Improving a predicted nanobody against ribosomal protein eS17

The target is small ribosomal subunit protein eS17 from the DPANN group of archaea, and the binder is a nanobody whose residues are numbered sequentially along the chain.

Target sequence: MGRIKTDMVKRVSIQLVETHPEKFSRNFERNKEALKGLAEVRSKKLRNVIAGYSVRLKRQSEEGTKSRRKKL
Starting nanobody: QVQLVESGGGSVQAGGSLRLSCAASGNVSSIITYGWFRQAPGKEREGVAALIPEIYIIYYADSVKGRFTVSLDNAKNTVYLQMNSLKPEDTALYYCAASVNPAKFDGMSEESYDYWGQGTQVTVSA

This is the structural model for those sequences.
């Protein structure tokens, strides 16, 4: 996958997670299934890459949120 | 500059099919995302489908998924919306849109799109 396509895939993954936060989790297989319901992706390889990025995004968001909310 | 011209609208009975076309001209190599939107009378315009040609990912609104199909003919710079199993609630003015901004990837949001067609009417009678 070329550098330009990699950047697009990353940005698409961010958009999907941001617009459908309740459908994505830190579980790869659940995210793969969620992606099938949200988008048509002709390549299984591309679908797996997006699902993988979505796991990383959810992990980062949950860990970042916990850091920011350390005091109340 | 990009120009978009929709065609293929018309009247059809419920259960029927129509294929909309959106011919792009001008600086078409700059297009990052194509979108289809629709506006029913008295409602806000809503996203129907979006296509990112470079990686060929297509999104659909839940209300049309399984019934509508998007495709692209790169040689003609034309995006199609095949609408099957049409319902009266699909009645709307349908718009084609194009984004040239790779930083705006919400393909179902009007804000993501820089260029718009004039629209083509689709009417589905019961």
């Amino acid at each position: 996958m070329g550098r330009i396509k990699t950047d697009m895939v990353k940005r698409v993954s961010i958009q999907l997670v941001e617009t459908h936060p309740e459908k994505f989790s830190r579980n790869f297989e659940r995210n793969k299934e969620a992606l099938k319901g949200l988008a048509e992706v002709r390549s299984k390889k591309l679908r797996n890459v997006i699902a993988g990025y979505s796991v990383r995004l959810k992990r980062q968001s949950e860990e970042g949120t916990k850091s920011r909310r350390k005091k109340l | 500059q990009v120009q978009l011209v929709e065609s293929g609208g018309g009247s059809v009975q419920a259960g029927g099919s129509l294929r909309l076309s959106c011919a792009a001209s001008g600086n078409v190599s700059s297009i990052i995302t194509y979108g289809w939107f629709r506006q029913a009378p008295g409602k806000e315009r809503e996203g129907v489908a979006a296509l990112i040609p470079e990686i060929y990912i297509i999104y659909y609104a839940d209300s049309v998924k399984g019934r509508f199909t998007v495709s692209l003919d790169n040689a003609k710079n034309t995006v199609y919306l095949q609408m099957n199993s049409l319902k009266p609630e699909d009645t709307a003015l349908y718009y084609c849109a194009a984004s040239v901004n790779p930083a705006k990837f919400d393909g179902m949001s009007e804000e993501s799109y820089d260029y718009w067609g004039q629209g083509t009417q689709v009417t589905v009678s019961a």

Every structure and every verdict on binding below was computed; nothing was measured in a laboratory.

Round 1 joined two CDR2 mutations, I57T + Y59H. The pair is predicted to be harmful, so the start remained the current lead. In the lead, I57 lay against the target's V41 and L46, and Y59 against its V12 and A39. The model could not place either new side chain with confidence. Threonine and histidine are more polar than what they replaced, which probably suits these greasy neighbors less, though the pair cannot be split.

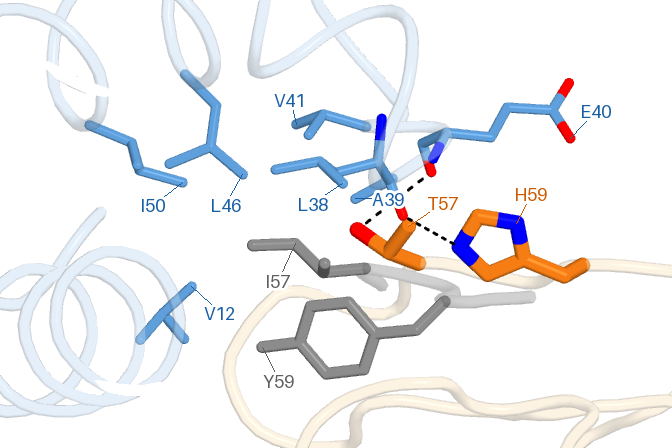
I57T + Y59H beside the target's V12, A39, V41 and L46, with the old side chains gray, the new ones orange and the target's residues blue. Throughout, dashed lines are the polar contacts of just the one model drawn; the description keeps to bonds found in a majority of the models.

Round 2 tested Y59W alone, in CDR2. It is predicted to be neutral, and the current lead was kept. Y59 had touched the target's V12 and A39; W59 kept A39 but exchanged V12 for Q15. One large aromatic ring replaced another, which may be why so little changed.

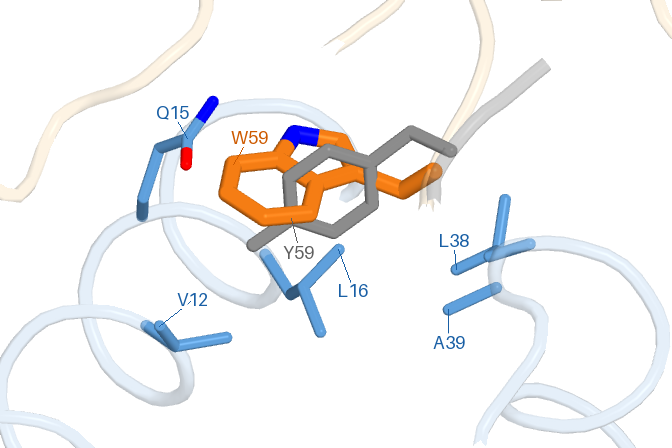
Y59W beside the target's V12, Q15, L16 and A39.

Round 3 tested I57K alone. By the model, this variant is less likely to bind, and the current lead stayed. I57 had rested on the target's V41 and L46, while K57 had no reliable placement. A positive charge is likely a poor match for two hydrophobic side chains.

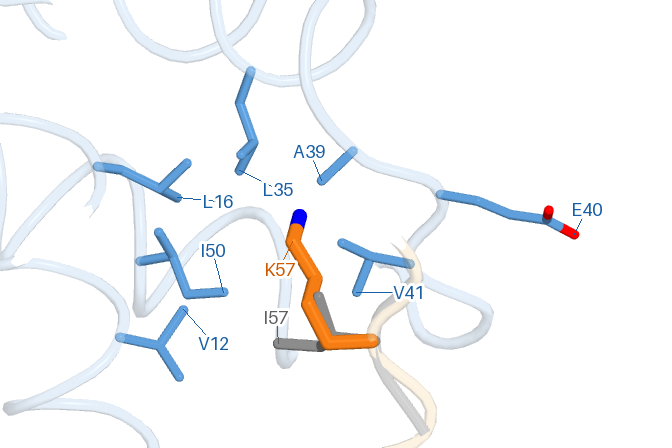
I57K beside the target's V12, A39, V41 and I50, with the variant laid onto the earlier design's pose.

Round 4 combined I57T in CDR2 with P102M in CDR3. Predicted affinity is lower, and the current lead was unchanged. I57 had its hydrophobic contacts with the target's V41 and L46, and the backbone of P102 had a hydrogen bond to R11. Neither T57 nor M102 was confidently positioned. The polar threonine may again be at fault, but this pair does not show what methionine does by itself.

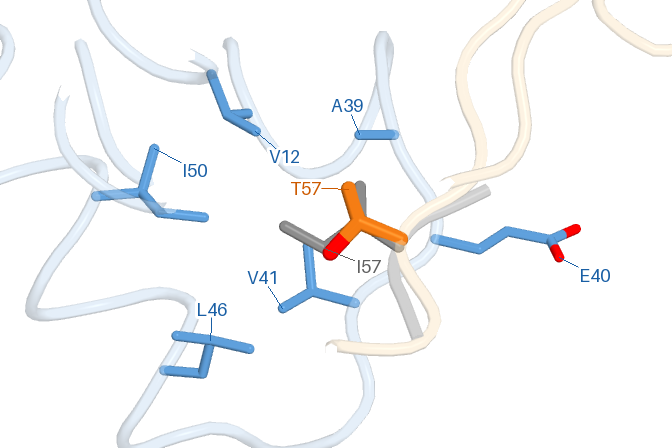
I57T beside the target's V12, A39, V41 and L46.

Round 5 tested I57H alone. It is a poorer predicted binder, so the current lead stood. The contacts of I57 with the target's V41 and L46 had no dependable replacement, because the model was unsure where H57 would sit. Histidine is polar, and that probably counts against it beside valine and leucine.

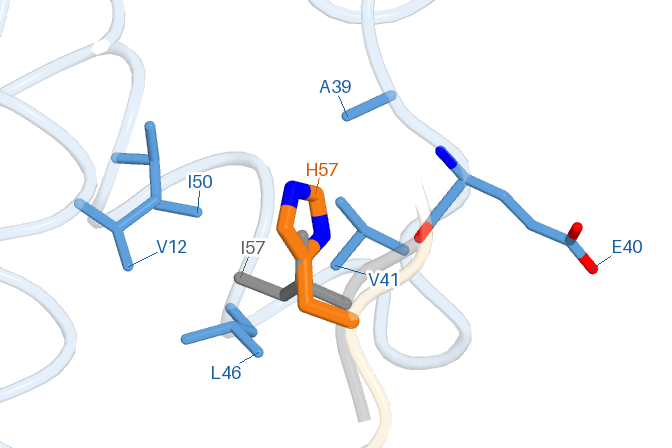
I57H beside the target's V12, A39, V41 and L46, with the variant laid onto the earlier design's pose.

Round 6 paired I57F in CDR2 with F105A in CDR3. Together they are predicted to be harmless but no improvement, and the current lead was retained. F57 reached more of the target than I57 had, touching V12, L16, A39, V41 and I50, though no longer L46. F105 had covered M8, R11 and V12; A105 only grazed R11. Gains at one position may have offset losses at the other, since phenylalanine is large and alanine small. Nearby, Y59 gained a hydrogen bond to H20.

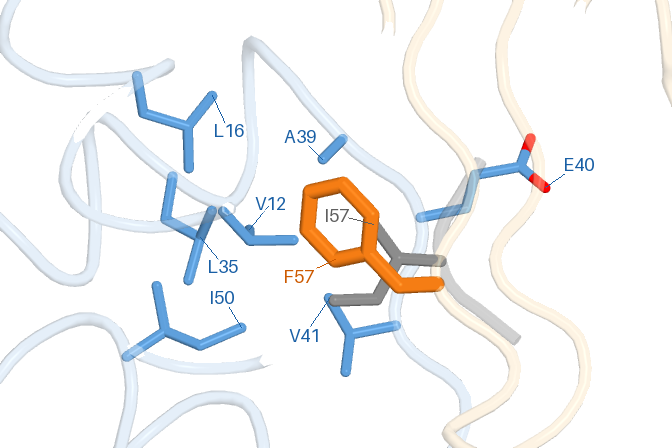
I57F beside the target's V12, L16, A39, V41 and I50.

Round 7 joined two CDR2 mutations, E54N + I58R. Predicted affinity is about the same, and the current lead was not replaced. N54 kept the contacts E54 had made with the target's K5 and M8. R58 kept the backbone hydrogen bonding and packing of I58 at E40, and added a salt bridge to it, as opposite charges allow. The contacts do not explain why that extra interaction brought no predicted gain.

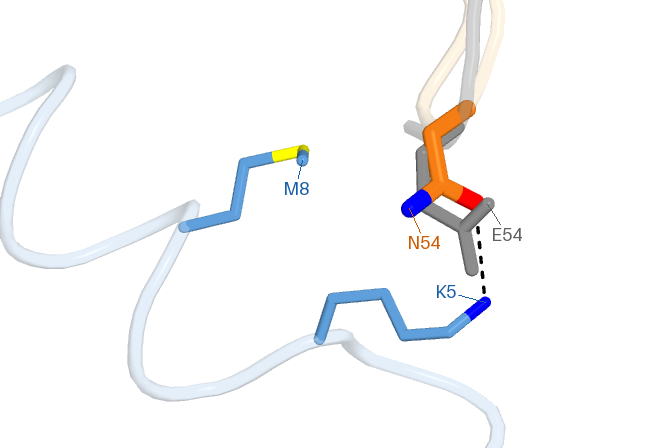
E54N beside the target's K5 and M8.

Round 8 joined Y56D + I57G, neighbors in CDR2. The pair is predicted to be deleterious, and the current lead stayed in place. Y56 had packed against the target's R42, and I57 against V41 and L46; both replacements lacked a trustworthy position. Glycine has no side chain with which to replace isoleucine's hydrophobic contact, a plausible part of the loss, but the share due to Y56D is unknown.

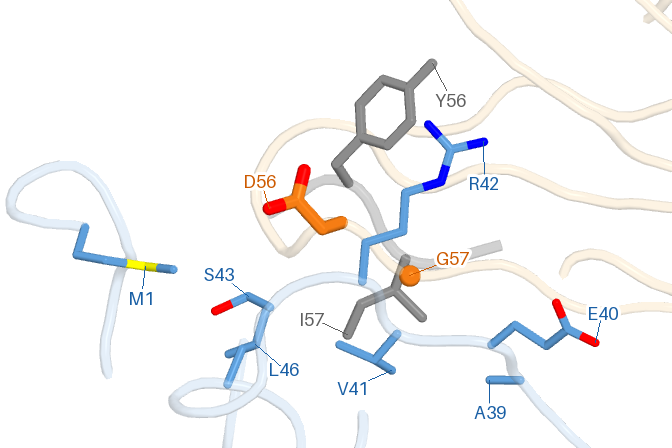
Y56D + I57G beside the target's V41, R42 and L46.

Round 9 combined I57H in CDR2 with P102W in CDR3. The result is less likely to bind, by the model, and the current lead was kept. The contacts at stake were those of I57 with the target's V41 and L46 and the backbone hydrogen bond from P102 to R11. Neither new residue settled into a confident position. Histidine's polarity may have hurt here, as it may have when tested alone, leaving the effect of tryptophan unresolved.

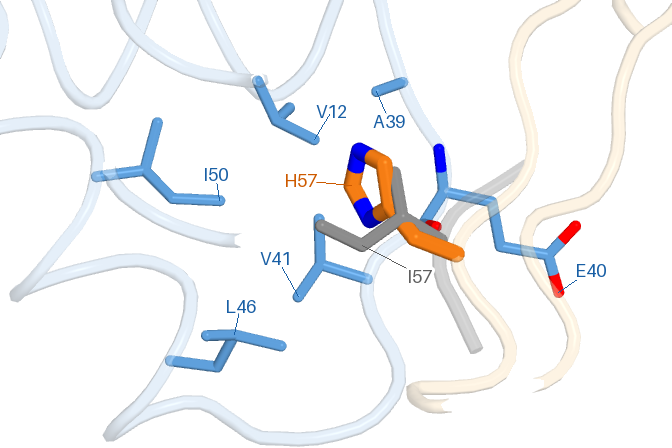
I57H beside the target's V12, A39, V41 and L46, with the variant laid onto the earlier design's pose.

Round 10 tested I58W alone, in CDR2. It is predicted to be harmful, and the current lead held. I58 had paired with the target's E40 backbone to backbone while its side chain packed there too. For W58 the model offered no clear placement. Tryptophan is much bulkier than isoleucine, and may simply fit badly.

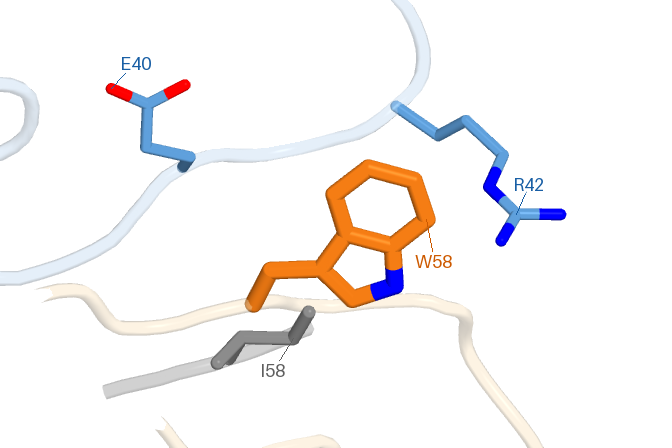
I58W beside the target's E40 and R42.

Round 11 joined two CDR3 mutations, A103P + D106F. The pair is a better predicted binder, and it became the current lead. A103 had only brushed the target's R11; P103 packed against M8 and made a backbone hydrogen bond to Q15. D106 had touched Q15 alone, while F106 covered Q15 and L16 and also bonded to Q15 through its backbone. Swapping a charged side chain for a large hydrophobic one probably helped near L16, though the two mutations were never separated. In exchange, I32 and E54 lost their contacts with M8.

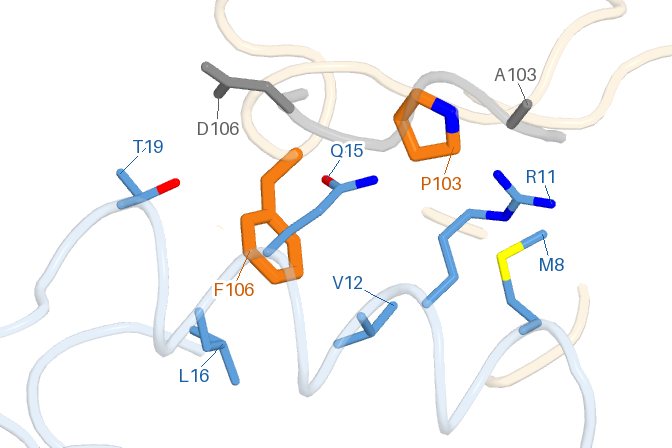
A103P + D106F beside the target's M8, Q15, L16 and T19.

Round 12 combined I58P in CDR2 with P103D in CDR3. Predicted affinity is far lower, so the round 11 design remained the current lead. I58 had its backbone pairing with the target's E40, and P103 its contact with M8 and backbone hydrogen bond to Q15. Neither P58 nor D103 could be placed reliably. Proline's backbone has less capacity for hydrogen bonding, which may have disturbed the pairing at E40, but D103 could equally be responsible.

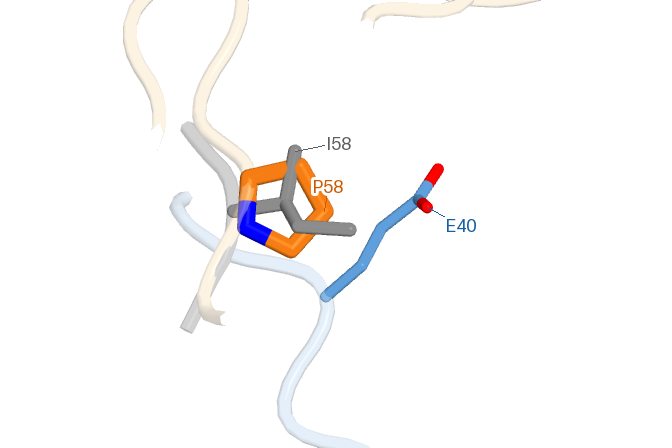
I58P beside the target's E40.

Round 13 tested E54I alone, in CDR2. It is predicted to be beneficial, and the current lead now carried I54. In the previous lead E54 hardly met the target's M8; I54 packed against I4, K5 and M8. A nonpolar side chain likely suits I4 and M8 better than a charged one.

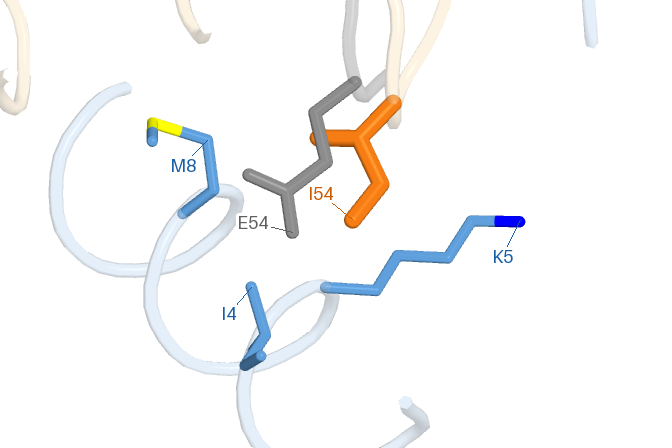
E54I beside the target's I4, K5 and M8.

Round 14 tested P102F alone, in CDR3. By the model, this variant is more likely to bind, and it became the current lead. P102 had packed against the target's R11 only, whereas F102 spread over M8, R11, V12 and Q15. The larger aromatic side chain offers more surface, which probably outweighed P103's lost contact with M8 and F106's lost backbone hydrogen bond to Q15.

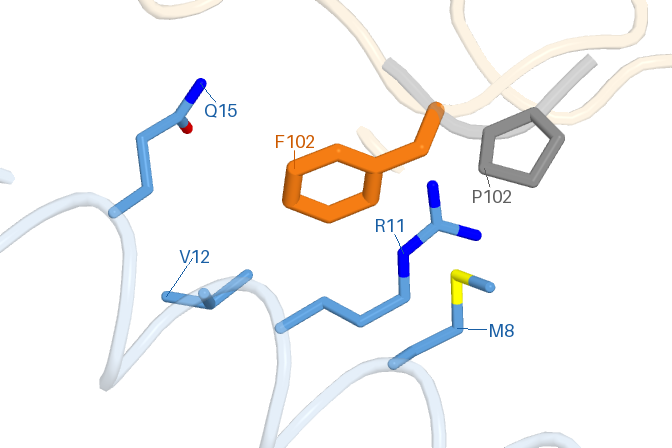
P102F beside the target's M8, R11, V12 and Q15.

Round 15 combined I57V in CDR2 with F105Y in CDR3. The pair is predicted to be helpful, and it became the current lead. V57 kept the contact with the target's V41 but gave up V12, and residue 105 only skimmed Q15 both before and after. F102 also let go of M8 and Q15, while I54 gained M8 again. These contacts do not account for the better prediction, nor show which mutation mattered.

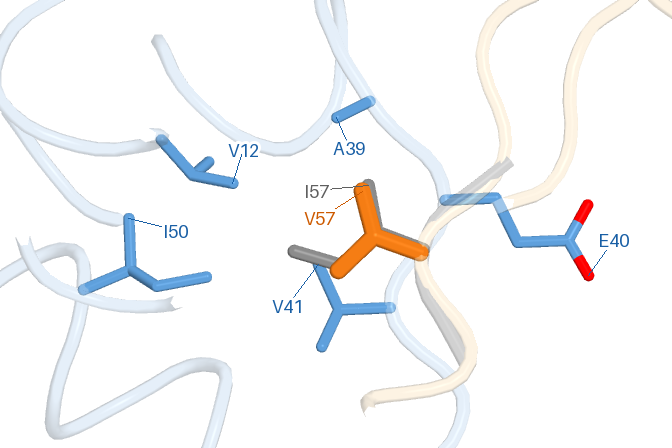
I57V beside the target's V12, A39, V41 and I50.

Round 16 joined V57Y in CDR2 with P103L in CDR3. This is a far poorer predicted binder, and the current lead was untouched. Y57 touched more of the target than V57 had, adding V12, A39 and I50 to V41. But L103 only grazed R11, without the backbone hydrogen bond P103 had made to Q15, and the whole binding pose shifted. F102 also lost R11. The shift may matter more than the local gains, but the pair leaves the cause open.

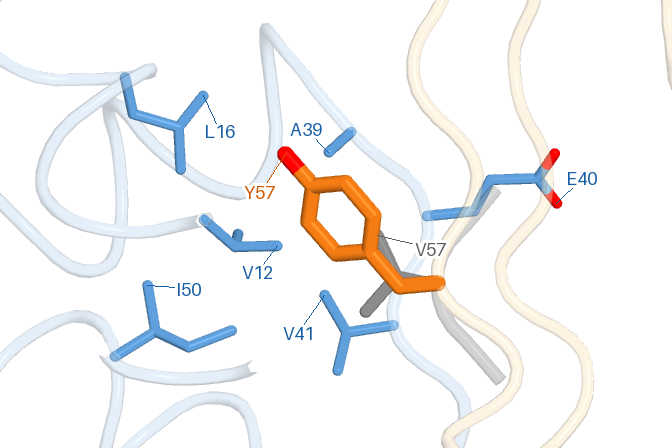
V57Y beside the target's V12, A39, V41 and I50.

Round 17 tested K104R alone, in CDR3. It is predicted to be neutral, and the current lead was kept. Both K104 and R104 made only glancing contact with the target's Q15. The positive charge was preserved at a spot with little contact, so a flat result is unsurprising.

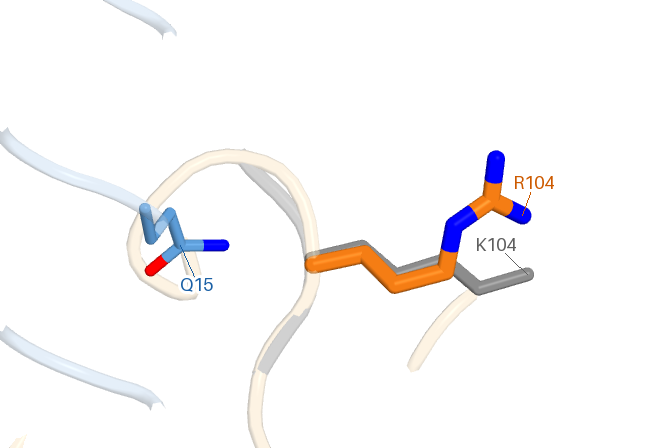
K104R beside the target's Q15.

Round 18 tested Y56Q alone, in CDR2. Predicted affinity is essentially unchanged, and the current lead stayed. Q56 kept the backbone hydrogen bonding with the target's R42 but lost the side-chain packing. Elsewhere, F102 regained M8 and Q15 while Y60 lost its hydrogen bond to E40. The retained backbone bonding may be what made the swap tolerable.

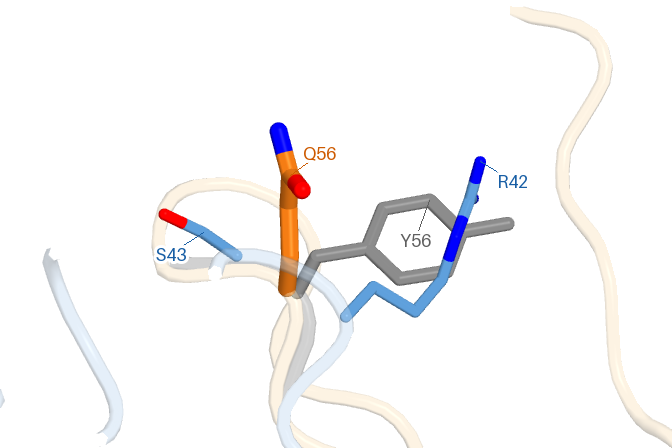
Y56Q beside the target's R42 and S43.

Round 19 tested I54A alone, in CDR2. It is predicted to be harmless without being better, so the current lead remained. A54 still met the target's M8 but lost K5, while F102 regained M8 and Q15. Alanine is smaller but still nonpolar, which may be enough here.

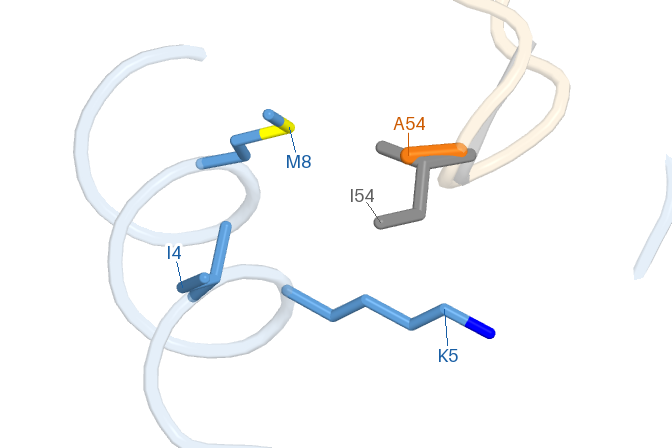
I54A beside the target's I4, K5 and M8.

The overall best is therefore the round 15 design, which carries E54I, I57V, P102F, A103P, F105Y and D106F. It is predicted to bind far better than the start.

Final nanobody: QVQLVESGGGSVQAGGSLRLSCAASGNVSSIITYGWFRQAPGKEREGVAALIPIIYVIYYADSVKGRFTVSLDNAKNTVYLQMNSLKPEDTALYYCAASVNFPKYFGMSEESYDYWGQGTQVTVSA

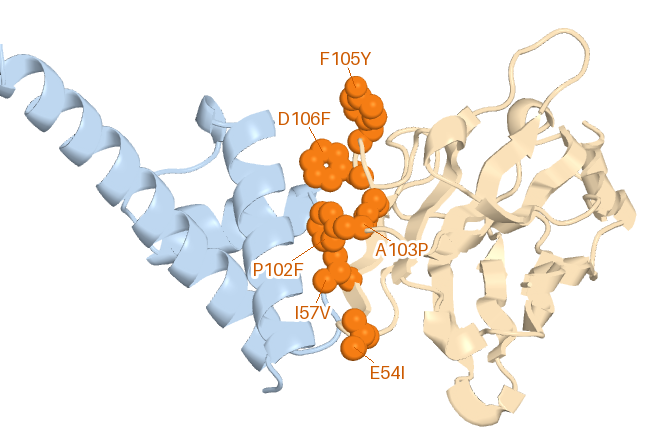
The whole final complex, with the target pale blue, the binder pale orange and the side chains that differ from the start as orange spheres.

The predictions favor a binder that covers two neighboring surfaces of this target. One is the helical stretch running through M8, R11, V12, Q15 and L16, met mainly by CDR3 with help from residues 54 and 55. Phenylalanine at 102 was favored on its own. Phenylalanine at 106 and proline at 103 were favored only as a pair, and both later replacements of P103 came with a second mutation in much poorer designs. At 54, isoleucine was favored over glutamate, and alanine did about as well, so a nonpolar side chain seems to matter more than its size.

The other surface is the loop from A39 to R42, met by CDR2. Position 57 calls for a modest hydrophobic side chain: valine sits in the best design, though it arrived with F105Y, while lysine and histidine each did worse alone. Larger rings there made more contacts without a predicted gain, always alongside another mutation. Position 58 is best left as isoleucine, which keeps the backbone pairing with E40; tryptophan was harmful alone, and arginine merely tolerated in company. Positions 56, 59 and 104 each accepted a single substitution, to glutamine, tryptophan and arginine respectively, so they look like places for adjustment more than for large gains. Above all, the predictions advise against polar or charged side chains facing V41 and L46, and against judging a mutation by its number of contacts alone.